A binder for this site on a bacterial carboxymuconolactone decarboxylase-like domain-containing protein faced a mixed chemical problem: charged and polar side chains lay among small hydrophobic patches, and water displaced from exposed backbone had to be replaced by suitable hydrogen-bond partners. All structures and binding effects described here were predicted by computer, not measured at the bench.

Target sequence: MEKGPHYAKGREIRRQLLGERTVERMAQTVYDDPMMNKFGDYASEAVFGMLWGRPGLDLKTRALICVVSDTATHAWPELKIHLRMARNMGWTEEELSEALLHMGGYVGLPSVREGLLVARELFREMREEGEGAAP

Starting nanobody sequence: QVQLVESGGGLVRPGGSLRLSCAASGSFSSILVVGWYRQAPGKQRELVARINAGGGIEYADSVKGRFTISRDNAKNAVYLQMNSLKPEDTAVYYCNALENNGDNDPYWGQGTQVTVSS

Here is the predicted structure of the unmutated complex.
Amino acid sequence: MEKGPHYAKGREIRRQLLGERTVERMAQTVYDDPMMNKFGDYASEAVFGMLWGRPGLDLKTRALICVVSDTATHAWPELKIHLRMARNMGWTEEELSEALLHMGGYVGLPSVREGLLVARELFREMREEGEGAAP
Amino acid sequence: QVQLVESGGGLVRPGGSLRLSCAASGSFSSILVVGWYRQAPGKQRELVARINAGGGIEYADSVKGRFTISRDNAKNAVYLQMNSLKPEDTAVYYCNALENNGDNDPYWGQGTQVTVSS
């Protein structure tokens, strides 16, 4: 048994957060490499299974925490991923824009400006991908 | 404590239609993601259609244009309208849901058989 007890749960939560198309794309472009597969397996269990899978805080709120953390730490590629999760969990584009703007009082406007630019790009991409989705 | 109940499966001729229903019972407050998966004998379970809390819908390529997923938010229920059915659509269809409350575990129904045969 190579995988821990939270692996299967973590894989399913990750799929639900990202959507099938995104998971497949990442499997073909990011996780088609042995090194990245080790990271992906660890994250599936330790992050998605053991953290996202915990009771006590809903998935929508957990997604927002990630958006805020990524913006504050300038993790721009991760911000784009977590913004997709946040949209899929029901945060609107307007709500996410307000969340990023709010951070300006606490982490400064340069971080917020870059975060808003990442969000603009992600929102455009998701609208272009839409299969009947509303913004 | 929470259960998903599928209905609407059955036997149908090629070209026919079926409508699957999935209703949540128990103490749901809301459903974030809900969808249909299917598994044919000897094959892996695969996505058919899903709808997320943001309104995003995904279909498997093999069912696009033929199947339509819809959601009744007041009833916490999801429907799958299956038109132009083919023998390849024969499978057990499972409802799957992710609740925005509770333990954040996805829920699976028991499945309903769909058989497309002349």

Residues were numbered sequentially along each chain, without an antibody numbering scheme. All replacements were in the binder, and each trial was built on and compared with the best design so far, initially the starting nanobody.

## Trial 1

The CDR3 replacements p.Leu98Phe and p.Asn104Asp were predicted to diminish binding and were dropped. Leu98 had rested against target Gln16 and Leu59, while Asn104 hydrogen-bonded to the backbone of target Trp52, Arg54 and Leu57. The variant could not be placed reliably. Aspartate cannot donate side-chain hydrogen bonds to backbone carbonyls, which may have contributed.

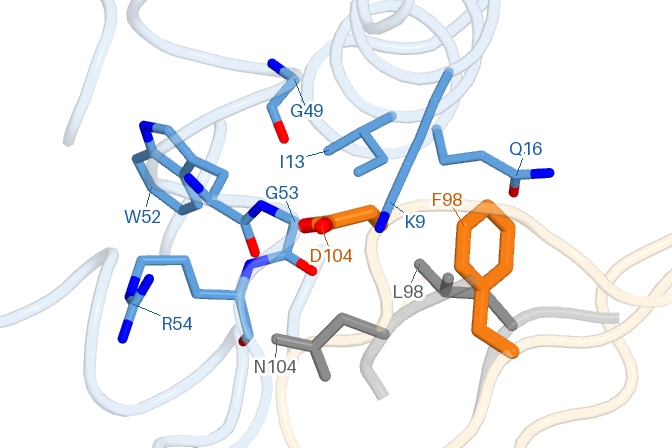
Replacements p.Leu98Phe and p.Asn104Asp, overlaid on the earlier pose near target Gln16 and Trp52, with old side chains gray, new ones orange and target residues blue. The close-ups each come from a single predicted structure, whose polar contacts are dashed; the text follows the consensus of the predictions, so the two can differ.

## Trial 2

Combining p.Leu32Tyr (CDR1), p.Gly55Arg (CDR2) and p.Gly102Ser (CDR3) diminished predicted binding, so none was kept. Leu32 had covered target Leu59 and Met89, and both glycines only grazed target loops. The new pose was uncertain, but a larger, more polar tyrosine may have suited that hydrophobic patch poorly.

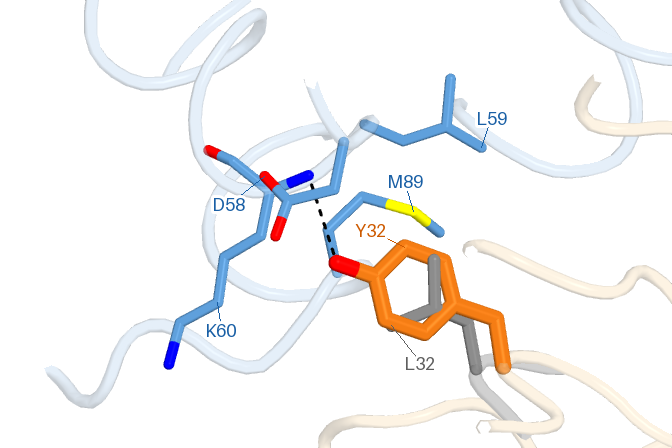
Replacement p.Leu32Tyr with target Leu59 and Met89.

## Trial 3

Together, p.Ala53Phe (CDR2) and p.Gly102Ala (CDR3) were predicted to diminish binding sharply and were discarded. Ala53 had touched target Met89 and formed a backbone hydrogen bond with target Asn88. No dependable pose emerged; a phenyl ring may have crowded this close approach.

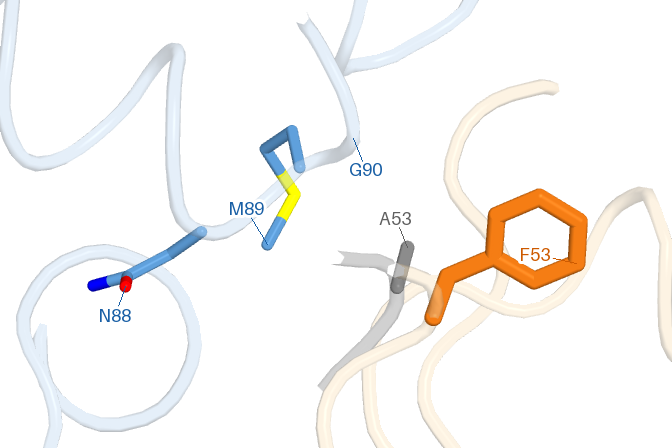
Replacement p.Ala53Phe, overlaid on the earlier pose beside target Asn88 and Met89.

## Trial 4

With p.Gly56Thr (CDR2), p.Leu98Pro and p.Asn104Asp (both CDR3), predicted binding diminished greatly, and the variant was set aside. Gly56 had barely reached target Ala133. The binding mode was unresolved, but aspartate again removed the donor at position 104, and proline could have distorted CDR3.

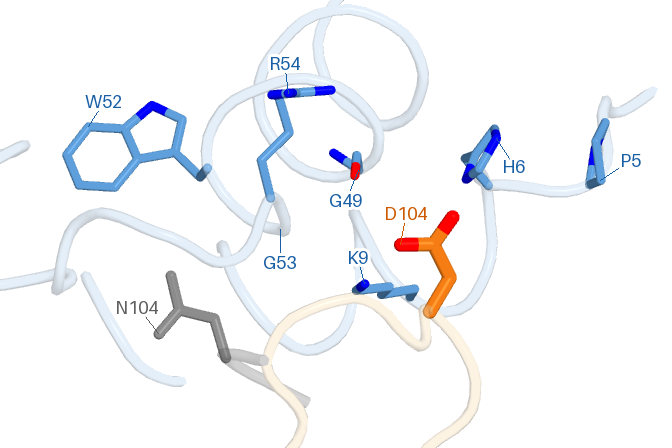
Replacement p.Asn104Asp, overlaid on the earlier pose near target Trp52, Gly53 and Arg54.

## Trial 5

The pair p.Val34Met (CDR1) and p.Asn52Leu (CDR2) was predicted to diminish binding and was not retained. Val34 had no stable target contact, whereas Asn52 hydrogen-bonded to target Asn88. Leucine's side chain cannot form such a bond, a plausible cost, although the variant's position was uncertain.

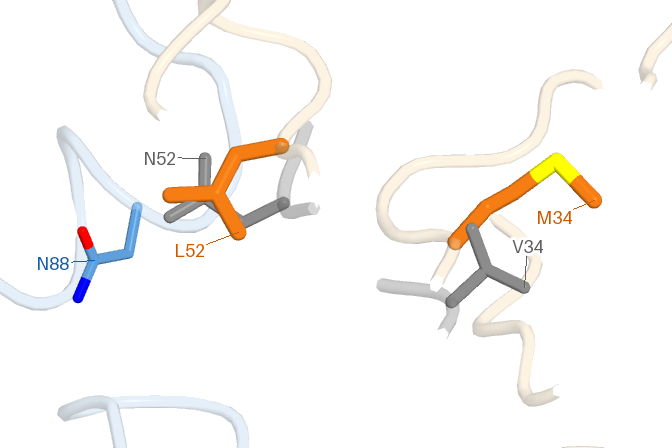
Replacements p.Asn52Leu and p.Val34Met with target Asn88.

## Trial 6

In CDR3, p.Leu98Asn and p.Asn104His greatly diminished predicted binding and were dropped. No trustworthy complex was obtained. Asparagine offered less hydrophobic surface than leucine to target Leu59, and histidine's ring may not have matched the backbone geometry that the Asn104 amide satisfied.

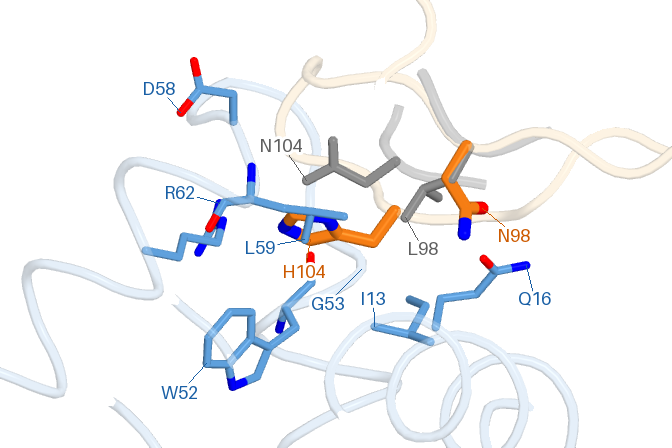
Replacements p.Leu98Asn and p.Asn104His, overlaid on the earlier pose near target Gln16, Trp52 and Leu59.

## Trial 7

Introducing p.Gly56Asp (CDR2), p.Gly102Ser and p.Asn104Ser (both CDR3) was predicted to diminish binding substantially, leaving the starting design in place. The new contacts could not be established. Serine was perhaps too short to span the target backbone as Asn104 had, and replacing glycines may have restricted both loops.

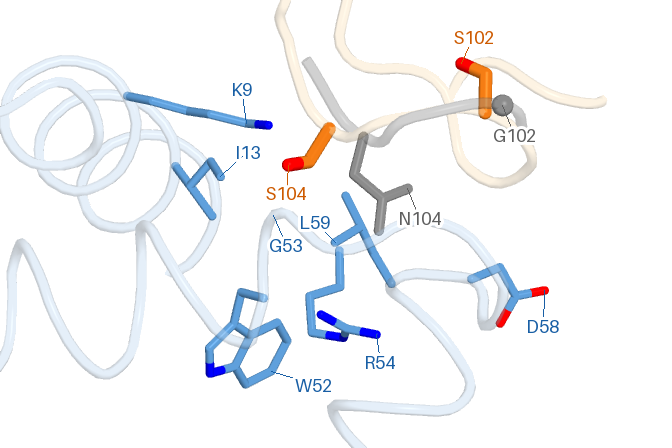
Replacements p.Asn104Ser and p.Gly102Ser near target Trp52, Arg54 and Leu59.

## Trial 8

For p.Gly56Lys (CDR2) with p.Asn100Lys (CDR3), predicted binding diminished steeply, and neither was kept. Asn100 had lain against target Asp58. Lysine might have complemented that acid, but target Lys60 was also nearby, and without a reliable pose the cause stayed unclear.

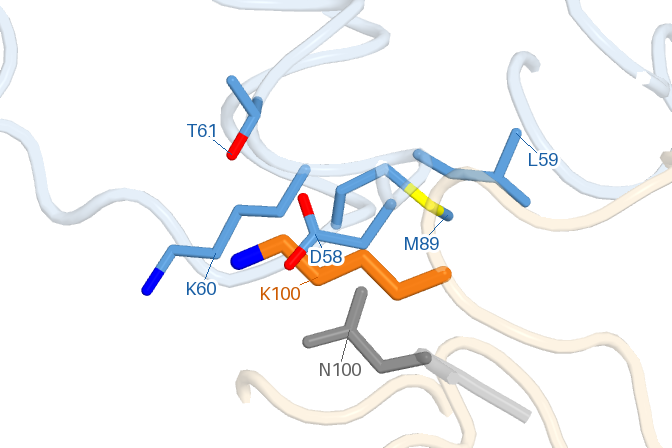
Replacement p.Asn100Lys, overlaid on the earlier pose near target Asp58 and Lys60.

## Trial 9

The CDR2 replacements p.Asn52Trp, p.Ala53Val and p.Gly54Asn were predicted to boost binding greatly, giving a new best design so far. The original residues had all hydrogen-bonded to target Asn88. Trp52 instead lay against target Gly19 and Asn88 and hydrogen-bonded to the target Gln16 backbone, a partner that binder Arg50 gave up while gaining a salt bridge with target Glu20.

Val53 kept the contact with target Met89, and Asn54 bonded to the backbone of target Arg87 and Ala134. The loop's broader reach probably helped, although no single replacement could be credited.

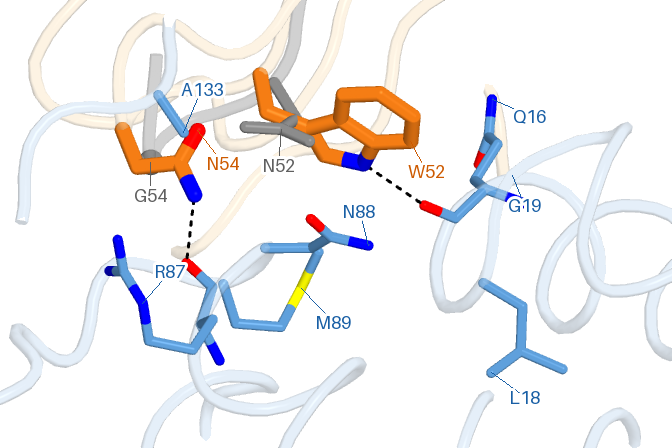
Replacements p.Asn52Trp and p.Gly54Asn with target Gln16, Gly19, Arg87 and Asn88.

## Trial 10

Adding p.Gly55Tyr (CDR2), p.Asn96Tyr and p.Asn100Phe (both CDR3) markedly diminished predicted binding, and all were dropped. Asn96 had hydrogen-bonded to target Gln16, Asn100 had met target Asp58, and Gly55 had skimmed target residues 131–133. The variant had no credible placement; aromatic rings may have crowded these largely polar surroundings.

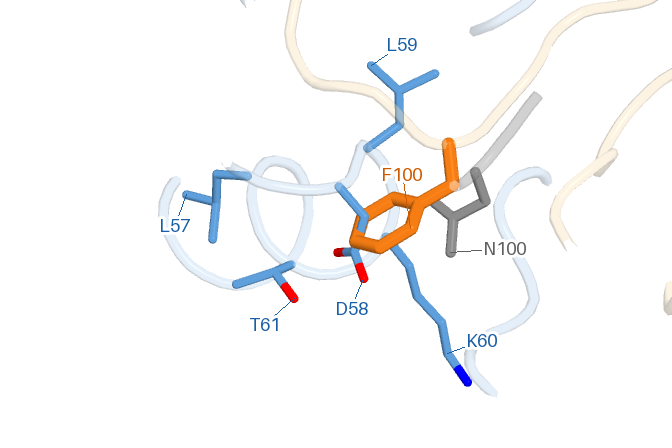
Replacement p.Asn100Phe, overlaid on the earlier pose near target Asp58, Leu59 and Lys60.

## Trial 11

Pairing p.Ile57Val (CDR2) with p.Asp105Ala (CDR3) was predicted to boost binding, and both were carried forward. Val57 preserved the backbone hydrogen bond to target Glu131. Ala105 lost aspartate's salt bridge and only brushed target Lys9, its former partner. Binder Asn54 gained contact with target Ala133, Val53 left target Met89, and Asn96 switched its hydrogen bond from target Gln16 to Glu12. These exchanges did not clearly explain the gain, but the salt bridge appeared dispensable.

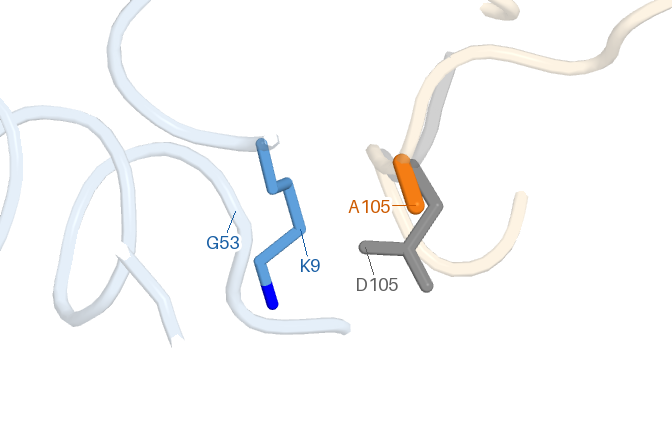
Replacement p.Asp105Ala with target Lys9 and Gly53.

## Trial 12

With p.Val33Gln (CDR1) and p.Gly55Arg (CDR2), binding was predicted to diminish sharply, and the pair was discarded. Gln33 touched target Gln16 as valine had, and Arg55 hardly engaged the target. Despite some new contacts elsewhere, binder Trp52 lost its hydrogen bond to the target Gln16 backbone, Leu32 left target Leu59, and Asn54 left target Ala133. The longer side chains may have unsettled their neighbors.

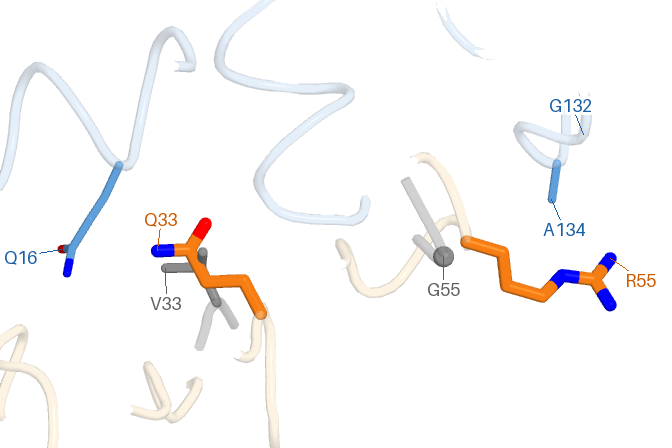
Replacements p.Val33Gln and p.Gly55Arg with target Gln16, Gly132 and Ala134.

## Trial 13

The combination of p.Arg50Lys (CDR2) and p.Asn100Phe (CDR3) greatly diminished predicted binding and was not kept. Arg50 had formed salt bridges with target Glu12 and Glu20, and Asn100 had hydrogen-bonded to the backbone of target Leu59 and Lys60. The new arrangement was uncertain. Lysine retained the charge but perhaps not arginine's span, while phenylalanine lacked a polar side chain.

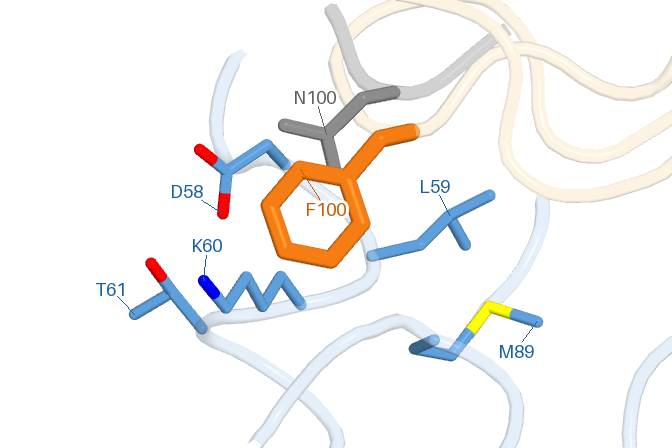
Replacement p.Asn100Phe, overlaid on the earlier pose beside target Asp58, Leu59 and Lys60.

## Trial 14

Introducing p.Val34Met (CDR1) and p.Leu98Trp (CDR3) boosted predicted binding, and the variant became the best design so far. Met34, like valine, made no lasting target contact. Where Leu98 had touched target Gln16 and Leu59, Trp98 lay along target Glu12, Ile13 and Gln16 and hydrogen-bonded to Gln16.

Binder Tyr37 and Arg50 also gained hydrogen bonds to target Gln16, and binder Gly102 bonded to the target Gly56 backbone, although Asn96 and Pro106 lost contacts. The indole's combination of broad surface and a donor probably suited this helix.

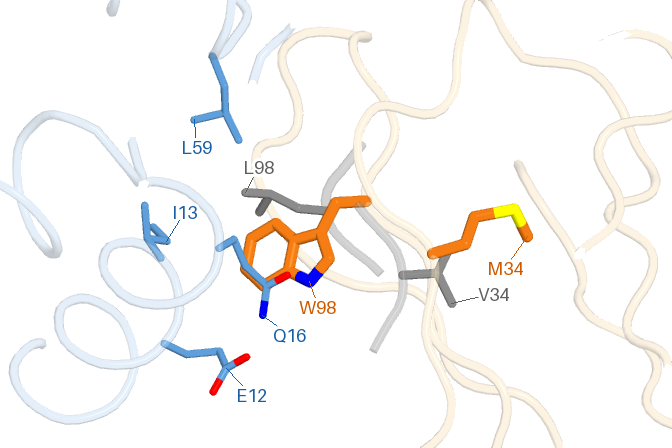
Replacements p.Leu98Trp and p.Val34Met with target Glu12, Ile13, Gln16 and Leu59.

## Trial 15

Together, p.Gly56Ala (CDR2) and p.Asn104Phe (CDR3) were predicted to diminish binding substantially and were dropped. Ala56 remained peripheral. Phe104 contacted target Ile13, Gln16 and Leu59 but gave up the hydrogen bonds to the backbone of target Trp52, Arg54 and Leu57. Binder Val57 and Gly102 also lost their backbone bonds. Hydrophobic contact apparently could not compensate.

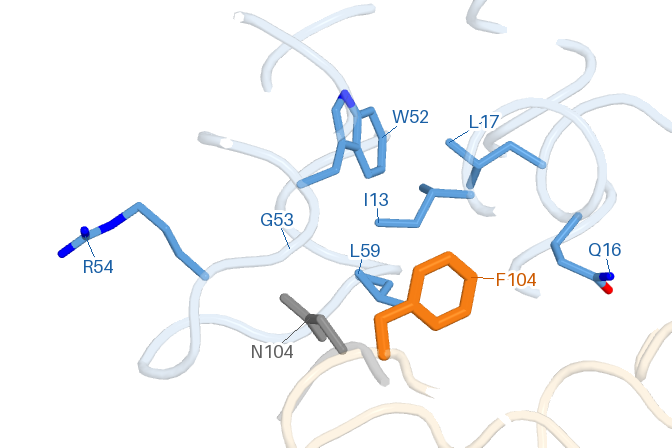
Replacement p.Asn104Phe with target Ile13, Gln16, Trp52 and Leu59.

## Trial 16

With p.Val57Ile, p.Glu58Asp (both CDR2) and p.Trp98Leu (CDR3), predicted binding diminished greatly, and none was retained. Ile57 kept the backbone bond to target Glu131. The shorter Asp58 lost glutamate's hydrogen bond to the target Arg21 backbone and sat near the like charge of target Glu20. Leu98 returned to its former contacts, and the hydrogen bonds from binder positions 37, 50 and 98 to target Gln16 disappeared. Both changes probably contributed.

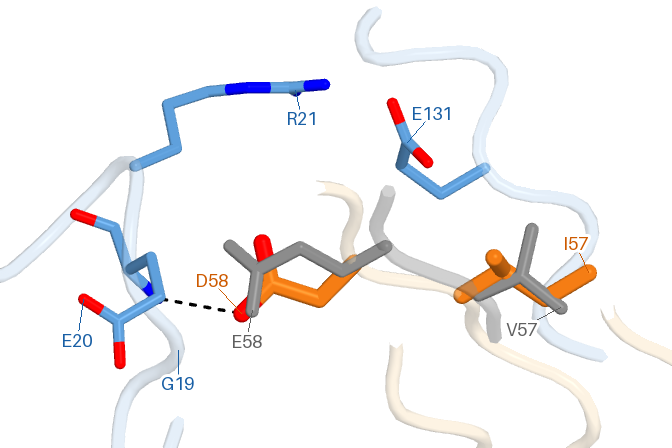
Replacements p.Glu58Asp and p.Val57Ile with target Glu20, Arg21 and Glu131.

## Final design

The best design overall came from trial 14 and carried p.Val34Met, p.Asn52Trp, p.Ala53Val, p.Gly54Asn, p.Ile57Val, p.Leu98Trp and p.Asp105Ala. Its interface was modelled with confidence, and the replacements together were predicted to boost binding greatly over the start.

Final sequence: QVQLVESGGGLVRPGGSLRLSCAASGSFSSILVMGWYRQAPGKQRELVARIWVNGGVEYADSVKGRFTISRDNAKNAVYLQMNSLKPEDTAVYYCNAWENNGDNAPYWGQGTQVTVSS

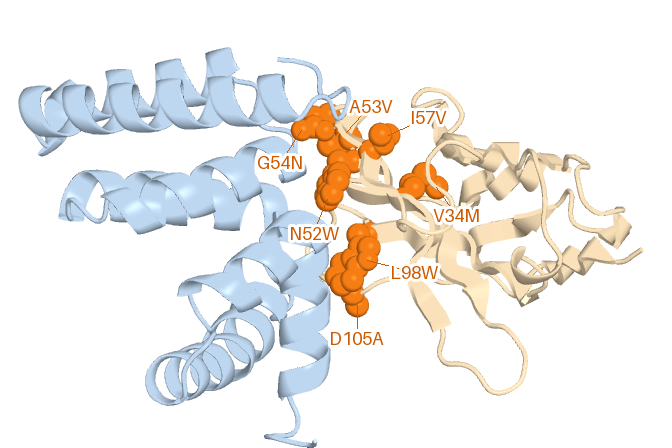
The final complex, with the target pale blue, the binder pale orange and side chains differing from the start as orange spheres.

## What the predictions favored

The predictions favored surrounding target Gln16 with hydrogen-bond partners: binder Tyr37, Arg50 and tryptophans at 52 and 98, whose rings also supplied broad contact. Target Glu20 was met by binder Arg50's positive charge and by Glu58, long enough to bond to the backbone there and at target Arg21. Small amides at binder positions 54, 100 and 104 suited exposed target backbone, Leu32 covered target Leu59 and Met89, and Val57 held target Glu131 through its backbone.

Every variant that replaced binder Asn104, Asn100, Gly55, Gly56 or Gly102 diminished predicted binding, as did those carrying Phe53 or Asp58. Because replacements always came in groups, these were cautions rather than isolated effects. Overall, the predictions favored keeping those glycines and amides and adding bulk where it could also hydrogen-bond.